Student: What are the two sequences?

Tutor: The target is a Halobacterial output domain-containing protein from Pseudoalteromonas, possibly just one domain of it: MEVRFEKTSIITLESLREPVLSEVSDALYALQAAPNIEALVSVLGDDVELVDDMHFNIAIKLNYQHVAACLKVELKNNEEVIVTLNSYD

The starting binder is a nanobody: QVQLQESGGGLVQPGGSLRLSCAASGFDFSDGKMRWYRQAPGEEREFVAFIFLLFDITNYADSVKGRFTISRDNGKNTLYLQMNSLKPEDTAVYFCVAQNYGEPESWGQGTQVTVSS

Computed backbone of the complex, before any changes:
Amino acid sequence: MEVRFEKTSIITLESLREPVLSEVSDALYALQAAPNIEALVSVLGDDVELVDDMHFNIAIKLNYQHVAACLKVELKNNEEVIVTLNSYD
Amino acid sequence: QVQLQESGGGLVQPGGSLRLSCAASGFDFSDGKMRWYRQAPGEEREFVAFIFLLFDITNYADSVKGRFTISRDNGKNTLYLQMNSLKPEDTAVYFCVAQNYGEPESWGQGTQVTVSS
Repeated sequence: MEVRFEKTSIITLESLREPVLSEVSDALYALQAAPNIEALVSVLGDDVELVDDMHFNIAIKLNYQHVAACLKVELKNNEEVIVTLNSYD
Repeated sequence: QVQLQESGGGLVQPGGSLRLSCAASGFDFSDGKMRWYRQAPGEEREFVAFIFLLFDITNYADSVKGRFTISRDNGKNTLYLQMNSLKPEDTAVYFCVAQNYGEPESWGQGTQVTVSS
């Protein structure tokens, strides 16, 4: 899917530290590479949370119980998404 | 196989500038991750700069932010590190690192940067 960023998300990405930076980068690659949500879920599994027909989230987990960030994804059409990145650390 | 060759290191006075180059082969410059690390003698490797090539997103260690700039030229399959306002504490061997998603990191052999009066 074609990924576009909400403007403040770029600032957040440029301030991340490892290991969160690498994990977010890997999730963004998976999102870009997936042709649709079903393919994305097949790759990322339970890290994908469906919110409604137009919205889903990708949890960025550093270990079993720690969610360090979230990609909030809005479907604009069949092939385009807008991503908002929230960092919790 | 990914192969990385750094160049552009040398001896420079404090306050000077250098541009490091990392020529890459066997690596996809459209969507991978690339980094610069440095290592001074007897010390651990230190992160310097990161670029996520797919979205051209960059990140820097606090110690170099505002002085160093990571960039690339896809046509030449080359990563750059522009180093300005160099300090003696920047003295190290600088390594280029590349990673395709789902694969191990590949490291260059390094190029020496020495900042001394």

Student: Where do they meet?

Tutor: Mainly along the target's helical residues from L13 to Q32, the intervening L16–E18 loop, and strand residues V3 and F5. Numbering is sequential along each chain, with no antibody scheme. The structures come from modelling, and every binding effect is predicted from those interfaces, not measured. Each round is compared with the reference, the best design so far.

Student: What does F52Y do to the binder?

Tutor: F52, in CDR2, rests against target S25, L28 and Y29. The substitution is predicted to impair binding severely, and no reliable pose emerges. Tyrosine adds only a hydroxyl, which may be costly to bury near a leucine.

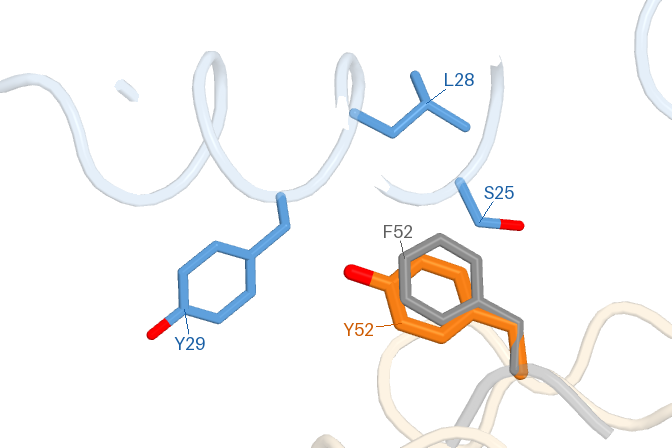
F52Y beside target S25, L28 and Y29, with the old side chain gray, the new one orange and target residues blue. These views use one predicted model apiece and draw its polar contacts as dashes; the text goes by what most predictions agree on, which may be fewer bonds.

Student: And F52S/F55I?

Tutor: This changes F52 along with binder F55, which reaches target V3, F5, L28 and Q32. Binding is predicted to be greatly impaired, with the pose uncertain. Losing both rings probably leaves a hydrophobic patch poorly covered.

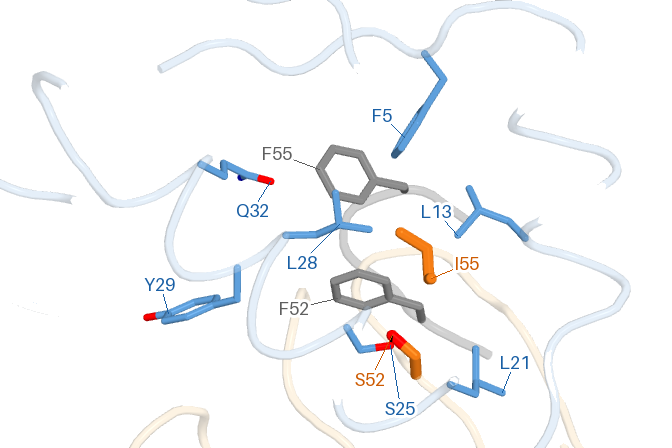
F55I and F52S near target F5, L28, Y29 and Q32.

Student: What about Y101G, in CDR3?

Tutor: Binder Y101 lies against target D26 and Y29. A large impairment of binding is predicted, and the binder has no dependable placement. Glycine removes the whole side chain and may also loosen the loop.

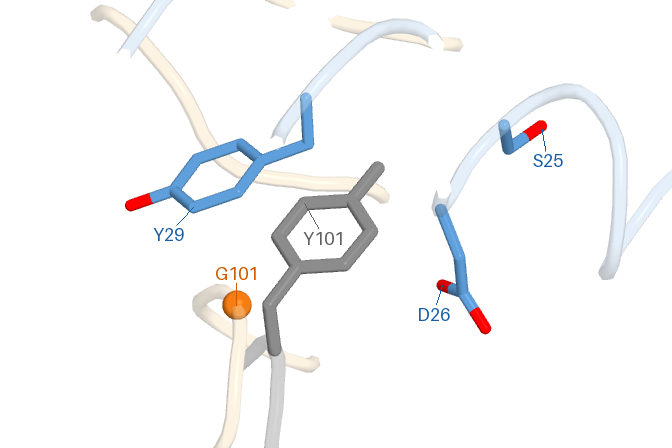
Y101G with target S25, D26 and Y29.

Student: How does D31S fare?

Tutor: Binder D31, in CDR1, touches target Y29. Serine is predicted to improve binding, so this becomes the reference. It still touches Y29, while binder I57 loses target F5 and binder N59 loses its hydrogen bond to the target L13 backbone. Those contacts don't explain the gain.

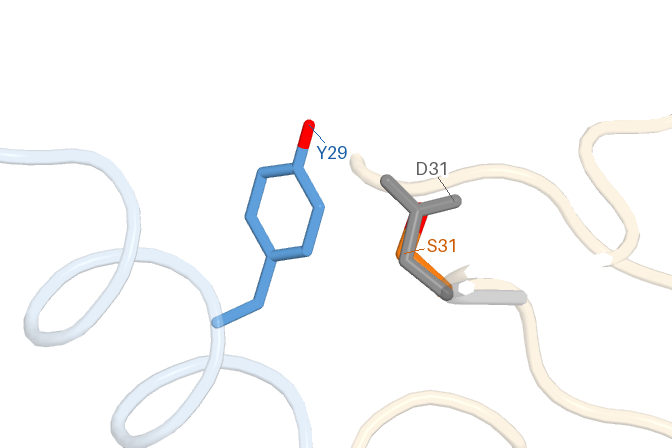
D31S next to target Y29.

Student: What happens with R35S/I57L?

Tutor: Binder R35 forms a salt bridge with target E18 and a hydrogen bond with S22; binder I57 touches target L13. The pair is predicted to impair binding heavily, leaving no trustworthy pose. Serine may be too short to reach R35's partners, but leucine's different branching could also matter.

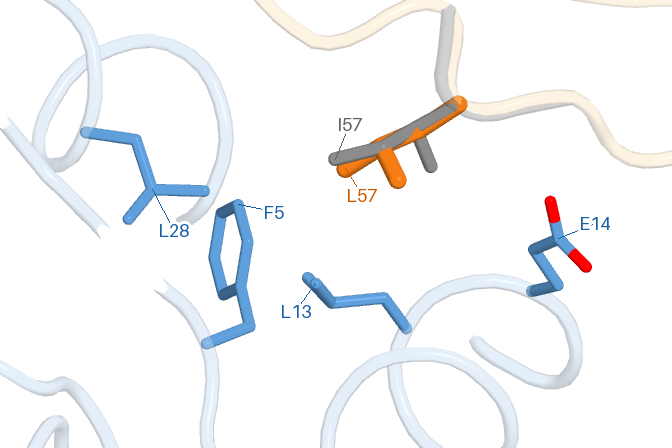
I57L laid onto the earlier design's pose, near target F5, L13, E14 and L28.

Student: And L54F?

Tutor: Binder L54 sits against target Y29 and Q32. The prediction is sharply impaired binding. Phenylalanine touches the same residues, and binder K33 even gains contact with target S22. The ring may fit less comfortably, though the contacts show no cause.

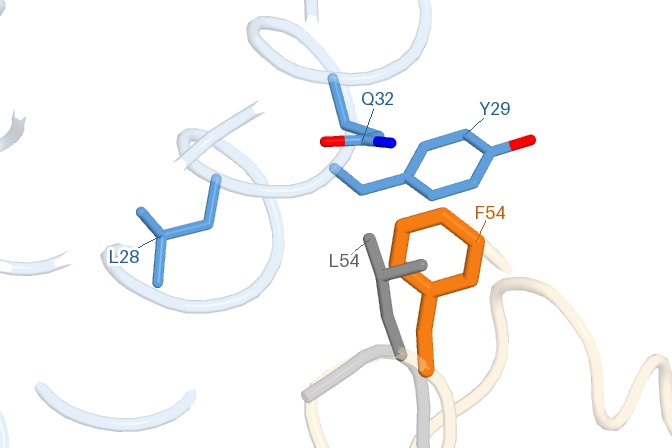
L54F beside target L28, Y29 and Q32.

Student: What comes of K33R/F50H/N59S/Y101Q?

Tutor: Binder K33 touches target S25 and forms a salt bridge with D26. Binder F50 and N59 meet target L21, N59 also hydrogen-bonds to the target's E14 and L16 backbone, and binder Y101 lies on target D26 and Y29. Together the substitutions are predicted to impair binding greatly.

The salt bridge, backbone bonds and position 50's contact survive. However, S59 trades target L21 for E14, Q101 loses target D26, and binder F52 shifts from target L28 and Y29 toward L13 and L21. Binder I57 regains target F5. Poorer hydrophobic packing may be responsible, but no single substitution can be blamed.

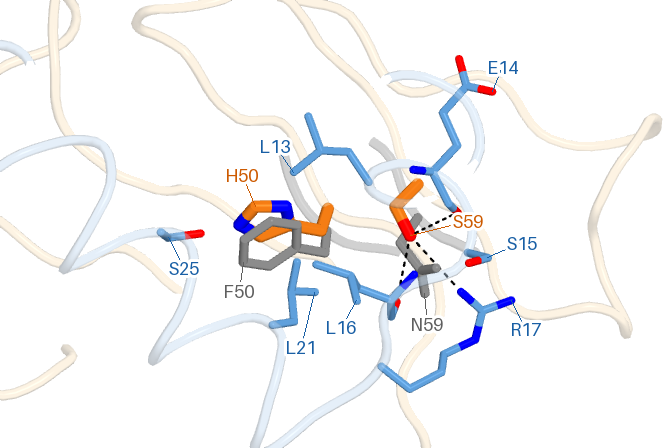
N59S and F50H near target E14, L16, L21 and S25.

Student: How about F55V/Y101F?

Tutor: Binder F55 covers the patch around target F5 and L28, and Y101 meets target D26 and Y29. These are predicted to impair binding badly, and the pose is unresolved. Valine's shorter reach, the missing tyrosine hydroxyl, or both could account for it.

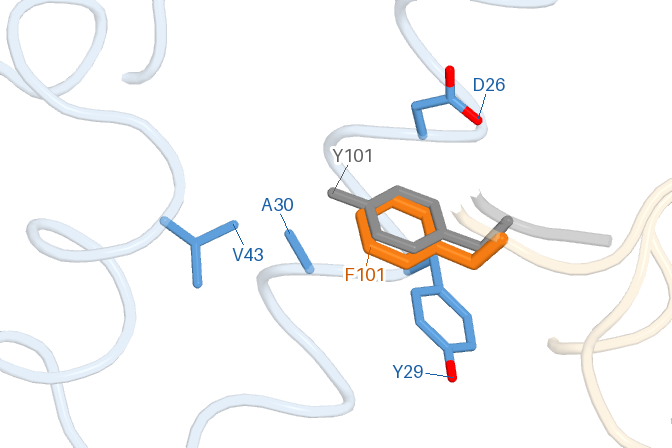
Y101F with target D26, Y29, A30 and V43.

Student: What does D56S/I57N/T58G/Y101W give?

Tutor: Binder D56 and T58 only graze target E14, I57 touches target L13, and Y101 rests on target D26 and Y29. Predicted binding is severely impaired, with no convincing pose. A more polar, flexible CDR2 might pack poorly, and tryptophan might be too bulky.

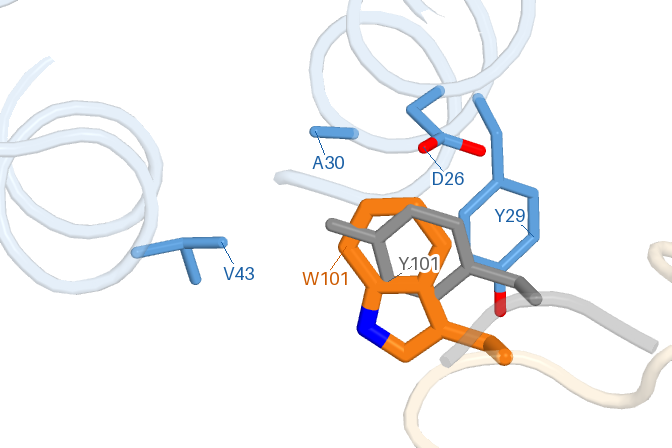
Y101W with target D26, Y29, A30 and V43.

Student: And F52Y/I57W/N59D/Y101E?

Tutor: The original residues span the site, from target L13 and the nearby backbone to L28 and Y29. This set is predicted to impair binding drastically and yields no reliable pose. F52Y was damaging alone, and the new carboxylates may be repelled by an acidic surface that includes target E14 and D26.

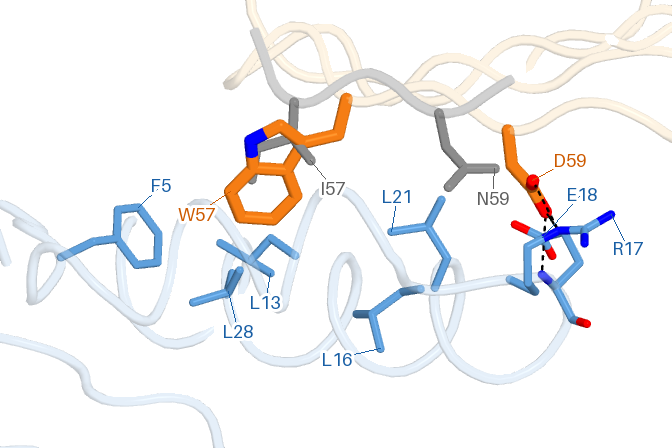
N59D and I57W near target F5, L13, L16, R17 and L21.

Student: What about Y101L alone?

Tutor: It replaces the ring lying against target D26 and Y29. A steep impairment of binding is predicted, again without a settled pose. Hydrophobicity alone seems insufficient, so tyrosine's flat shape and polar tip may both count.

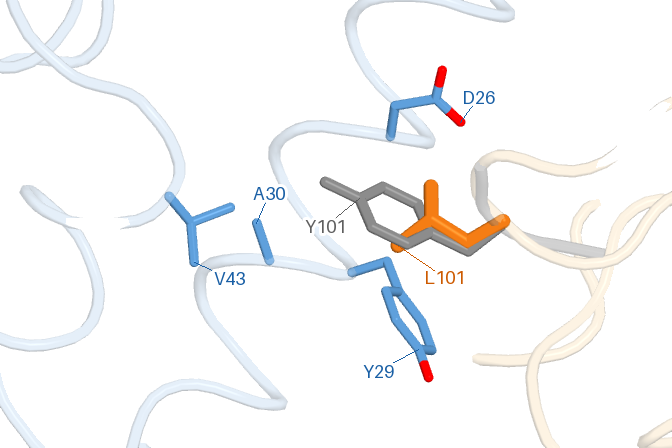
Y101L with target D26, Y29, A30 and V43.

Student: How does S31E/N100Q turn out?

Tutor: Binder S31 touches target Y29, while N100 has no lasting contact. The pair is predicted to impair binding. E31 still meets Y29 and Q100 stays clear of the target, so the contacts offer no explanation.

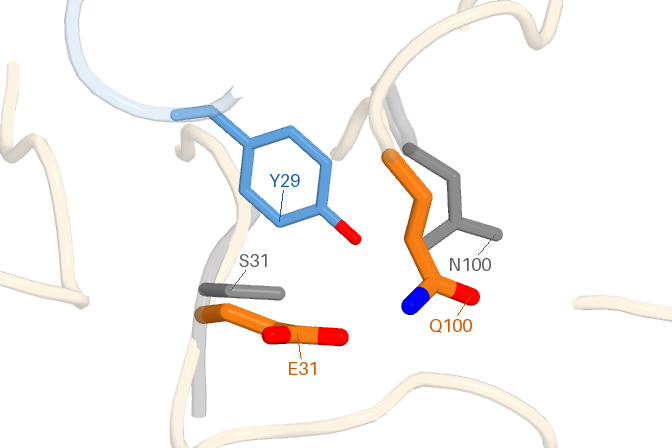
S31E and N100Q, with target Y29.

Student: And R35E/T58V?

Tutor: Binder R35 pairs with target E18 and S22, and T58 brushes target E14. Binding is predicted to be strongly impaired. The binder adopts a different pose, where E35 makes no persistent contact and V58 grazes target I10. Repulsion between binder E35 and target E18 is a plausible cause.

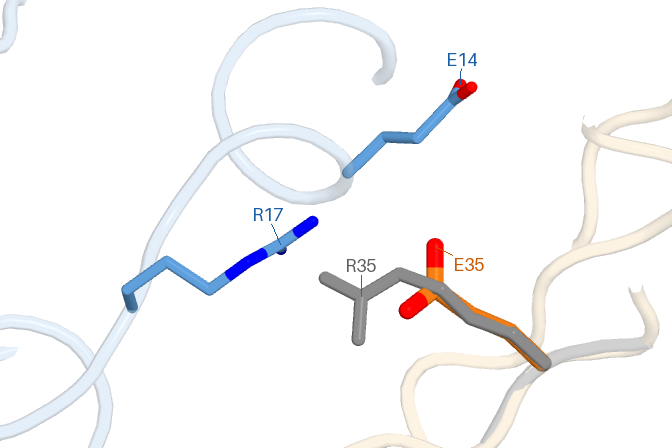
R35E with target E14 and R17, the old binder laid onto the new pose.

Student: What happens with R35Y/N59Q?

Tutor: This changes that same arginine, plus the asparagine that bonds to the target's E14 and L16 backbone and touches L21. Binding is predicted to stay about the same, and the reference is kept. Y35 loses the salt bridge but still hydrogen-bonds to target S22, and Q59 preserves the asparagine's contacts. A long hydrogen-bonding side chain may therefore suffice at 35, at least alongside Q59.

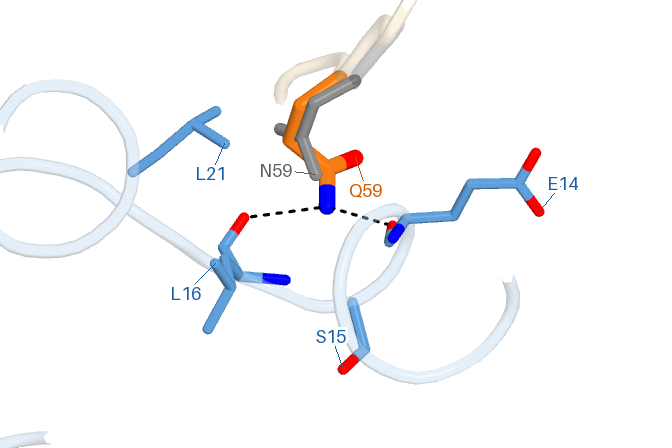
N59Q beside target E14, S15, L16 and L21.

Student: What about F52S/I57H?

Tutor: Binder F52 rests on target S25, L28 and Y29, and I57 on target L13. These substitutions are predicted to impair binding. The pose changes: both new residues hydrogen-bond to target D26, and H57 lies against S25, D26 and Y29. Those polar contacts apparently don't make up for the original packing.

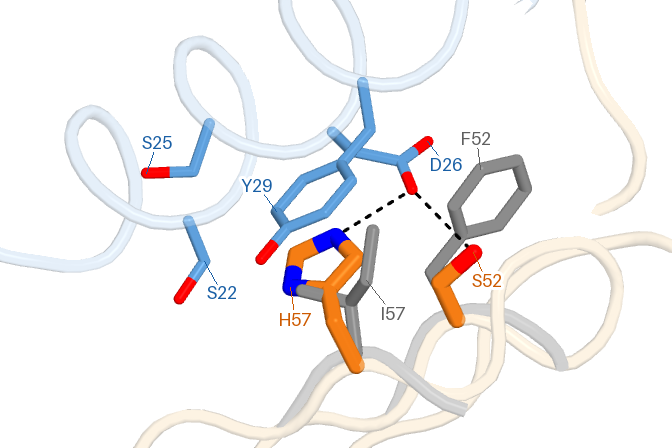
I57H and F52S near target S22, S25, D26 and Y29, the old binder laid onto the new pose.

Student: And S31H/F55L?

Tutor: Binder S31 meets target Y29, and F55 meets target V3, F5, L28 and Q32. The prediction is a major impairment of binding, with the placement in doubt. Every variant lacking F55 has fared badly, suggesting its ring matters, though each carried another substitution.

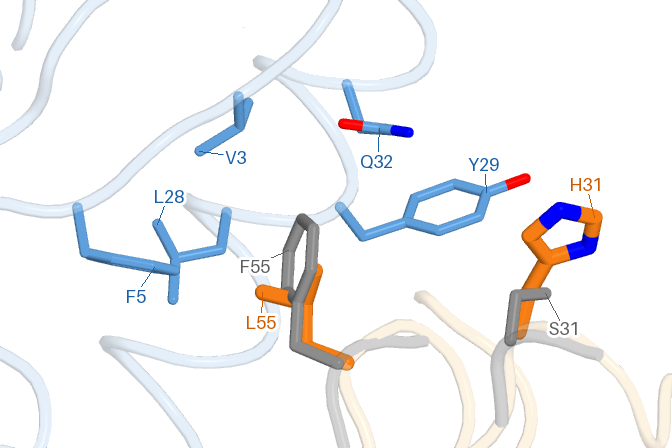
F55L and S31H near target V3, F5, L28, Y29 and Q32.

Student: What does L53P/G102R do?

Tutor: Neither binder L53 nor G102 contacts the target consistently. The pair is predicted to improve binding and joins D31S in the reference. P53 grazes target S25, and R102 brushes target D26, V43 and L44. Binder K33 packs further against target S22 and D26, and binder F47 replaces D62 in contacting target R17. Binder R35 loses its bond to target S22, and F52 loses target Y29.

Proline may stiffen CDR2, and arginine may complement the acidic surface, but their contributions can't be separated.

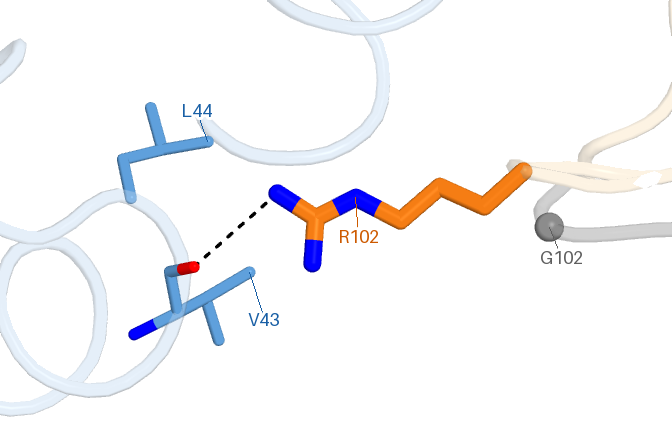
G102R near target V43 and L44.

Student: How about K33Y?

Tutor: Binder K33 now lies along target S22, S25 and D26, forming a salt bridge with D26. Tyrosine is predicted to impair binding greatly. It still touches both serines but offers D26 only a hydrogen bond, while target R17 switches back from binder F47 to D62. The lost positive charge is the likely cause.

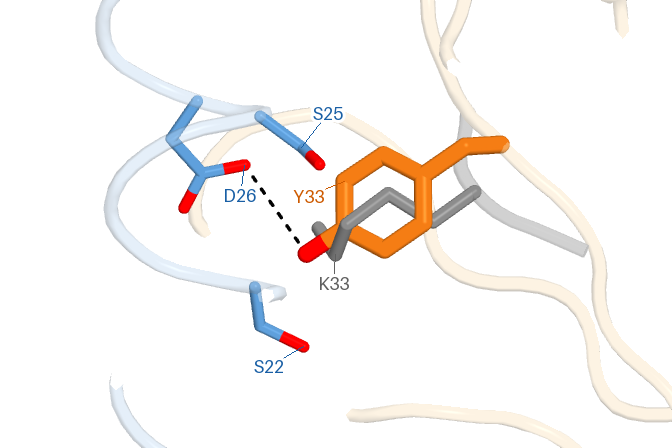
K33Y beside target S22, S25 and D26.

Student: And S31D/N100Q/E103G/E105A?

Tutor: Binder S31 touches target Y29; the three CDR3 residues have no regular contact. The combination is predicted to improve binding and becomes the reference. D31 touches Y29, and the other new residues stay off the target. Binder R35 regains its bond to target S22, D62 its salt bridge with target R17, and Y101 reaches target A30. Binder F47 leaves target R17, and K33 packs less against target D26 while keeping the salt bridge.

Removing two glutamates may ease repulsion from the acidic target, though no substitution is isolated. Since D31S helped earlier, the return of aspartate may simply be tolerated here.

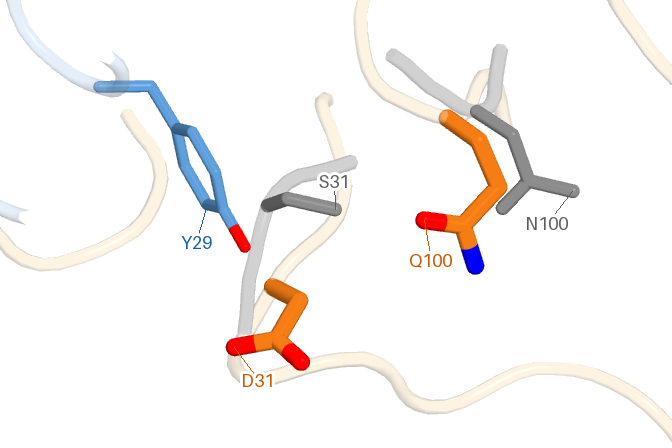
S31D and N100Q, with target Y29.

Student: Which design is best overall?

Tutor: That one. It differs from the start by L53P/N100Q/G102R/E103G/E105A, has a confidently modelled interface, and is predicted to bind far better: QVQLQESGGGLVQPGGSLRLSCAASGFDFSDGKMRWYRQAPGEEREFVAFIFPLFDITNYADSVKGRFTISRDNGKNTLYLQMNSLKPEDTAVYFCVAQQYRGPASWGQGTQVTVSS

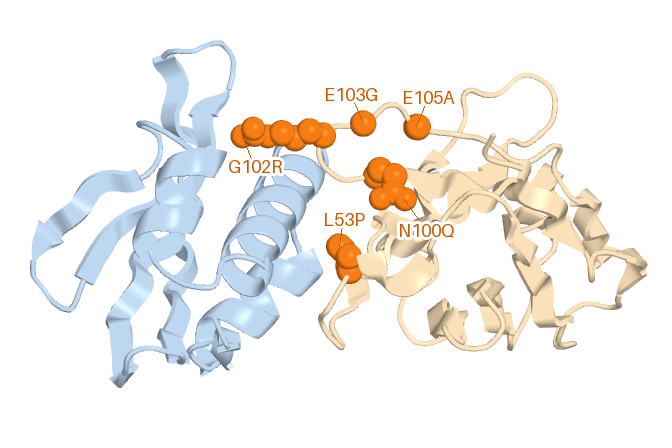
The final complex, with the target pale blue, the binder pale orange and side chains that differ from the start as orange spheres.

Student: So what does this target want from a binder?

Tutor: The predictions favor a hydrophobic CDR2 covering target V3, F5, L13, L21, L28 and Y29. That means phenylalanine at binder 52 and leucine at 54, and probably F50, F55 and I57, although those three were only changed in combinations. Tyrosine is favored at binder 101, against target D26, Y29 and A30.

Around that core, they favor a positive side chain at binder 33 for target D26, a long hydrogen-bond donor at 35 for target S22, and an amide at 59 for the backbone near target E14 and L16. Proline at 53 with arginine at 102, and a less acidic CDR3, accompany the predicted gains.

They argue against adding a hydroxyl at 52, a ring at 54 or 33, or negative charge facing target E18 or D26, and against swapping the rings at 55 and 101 for smaller side chains.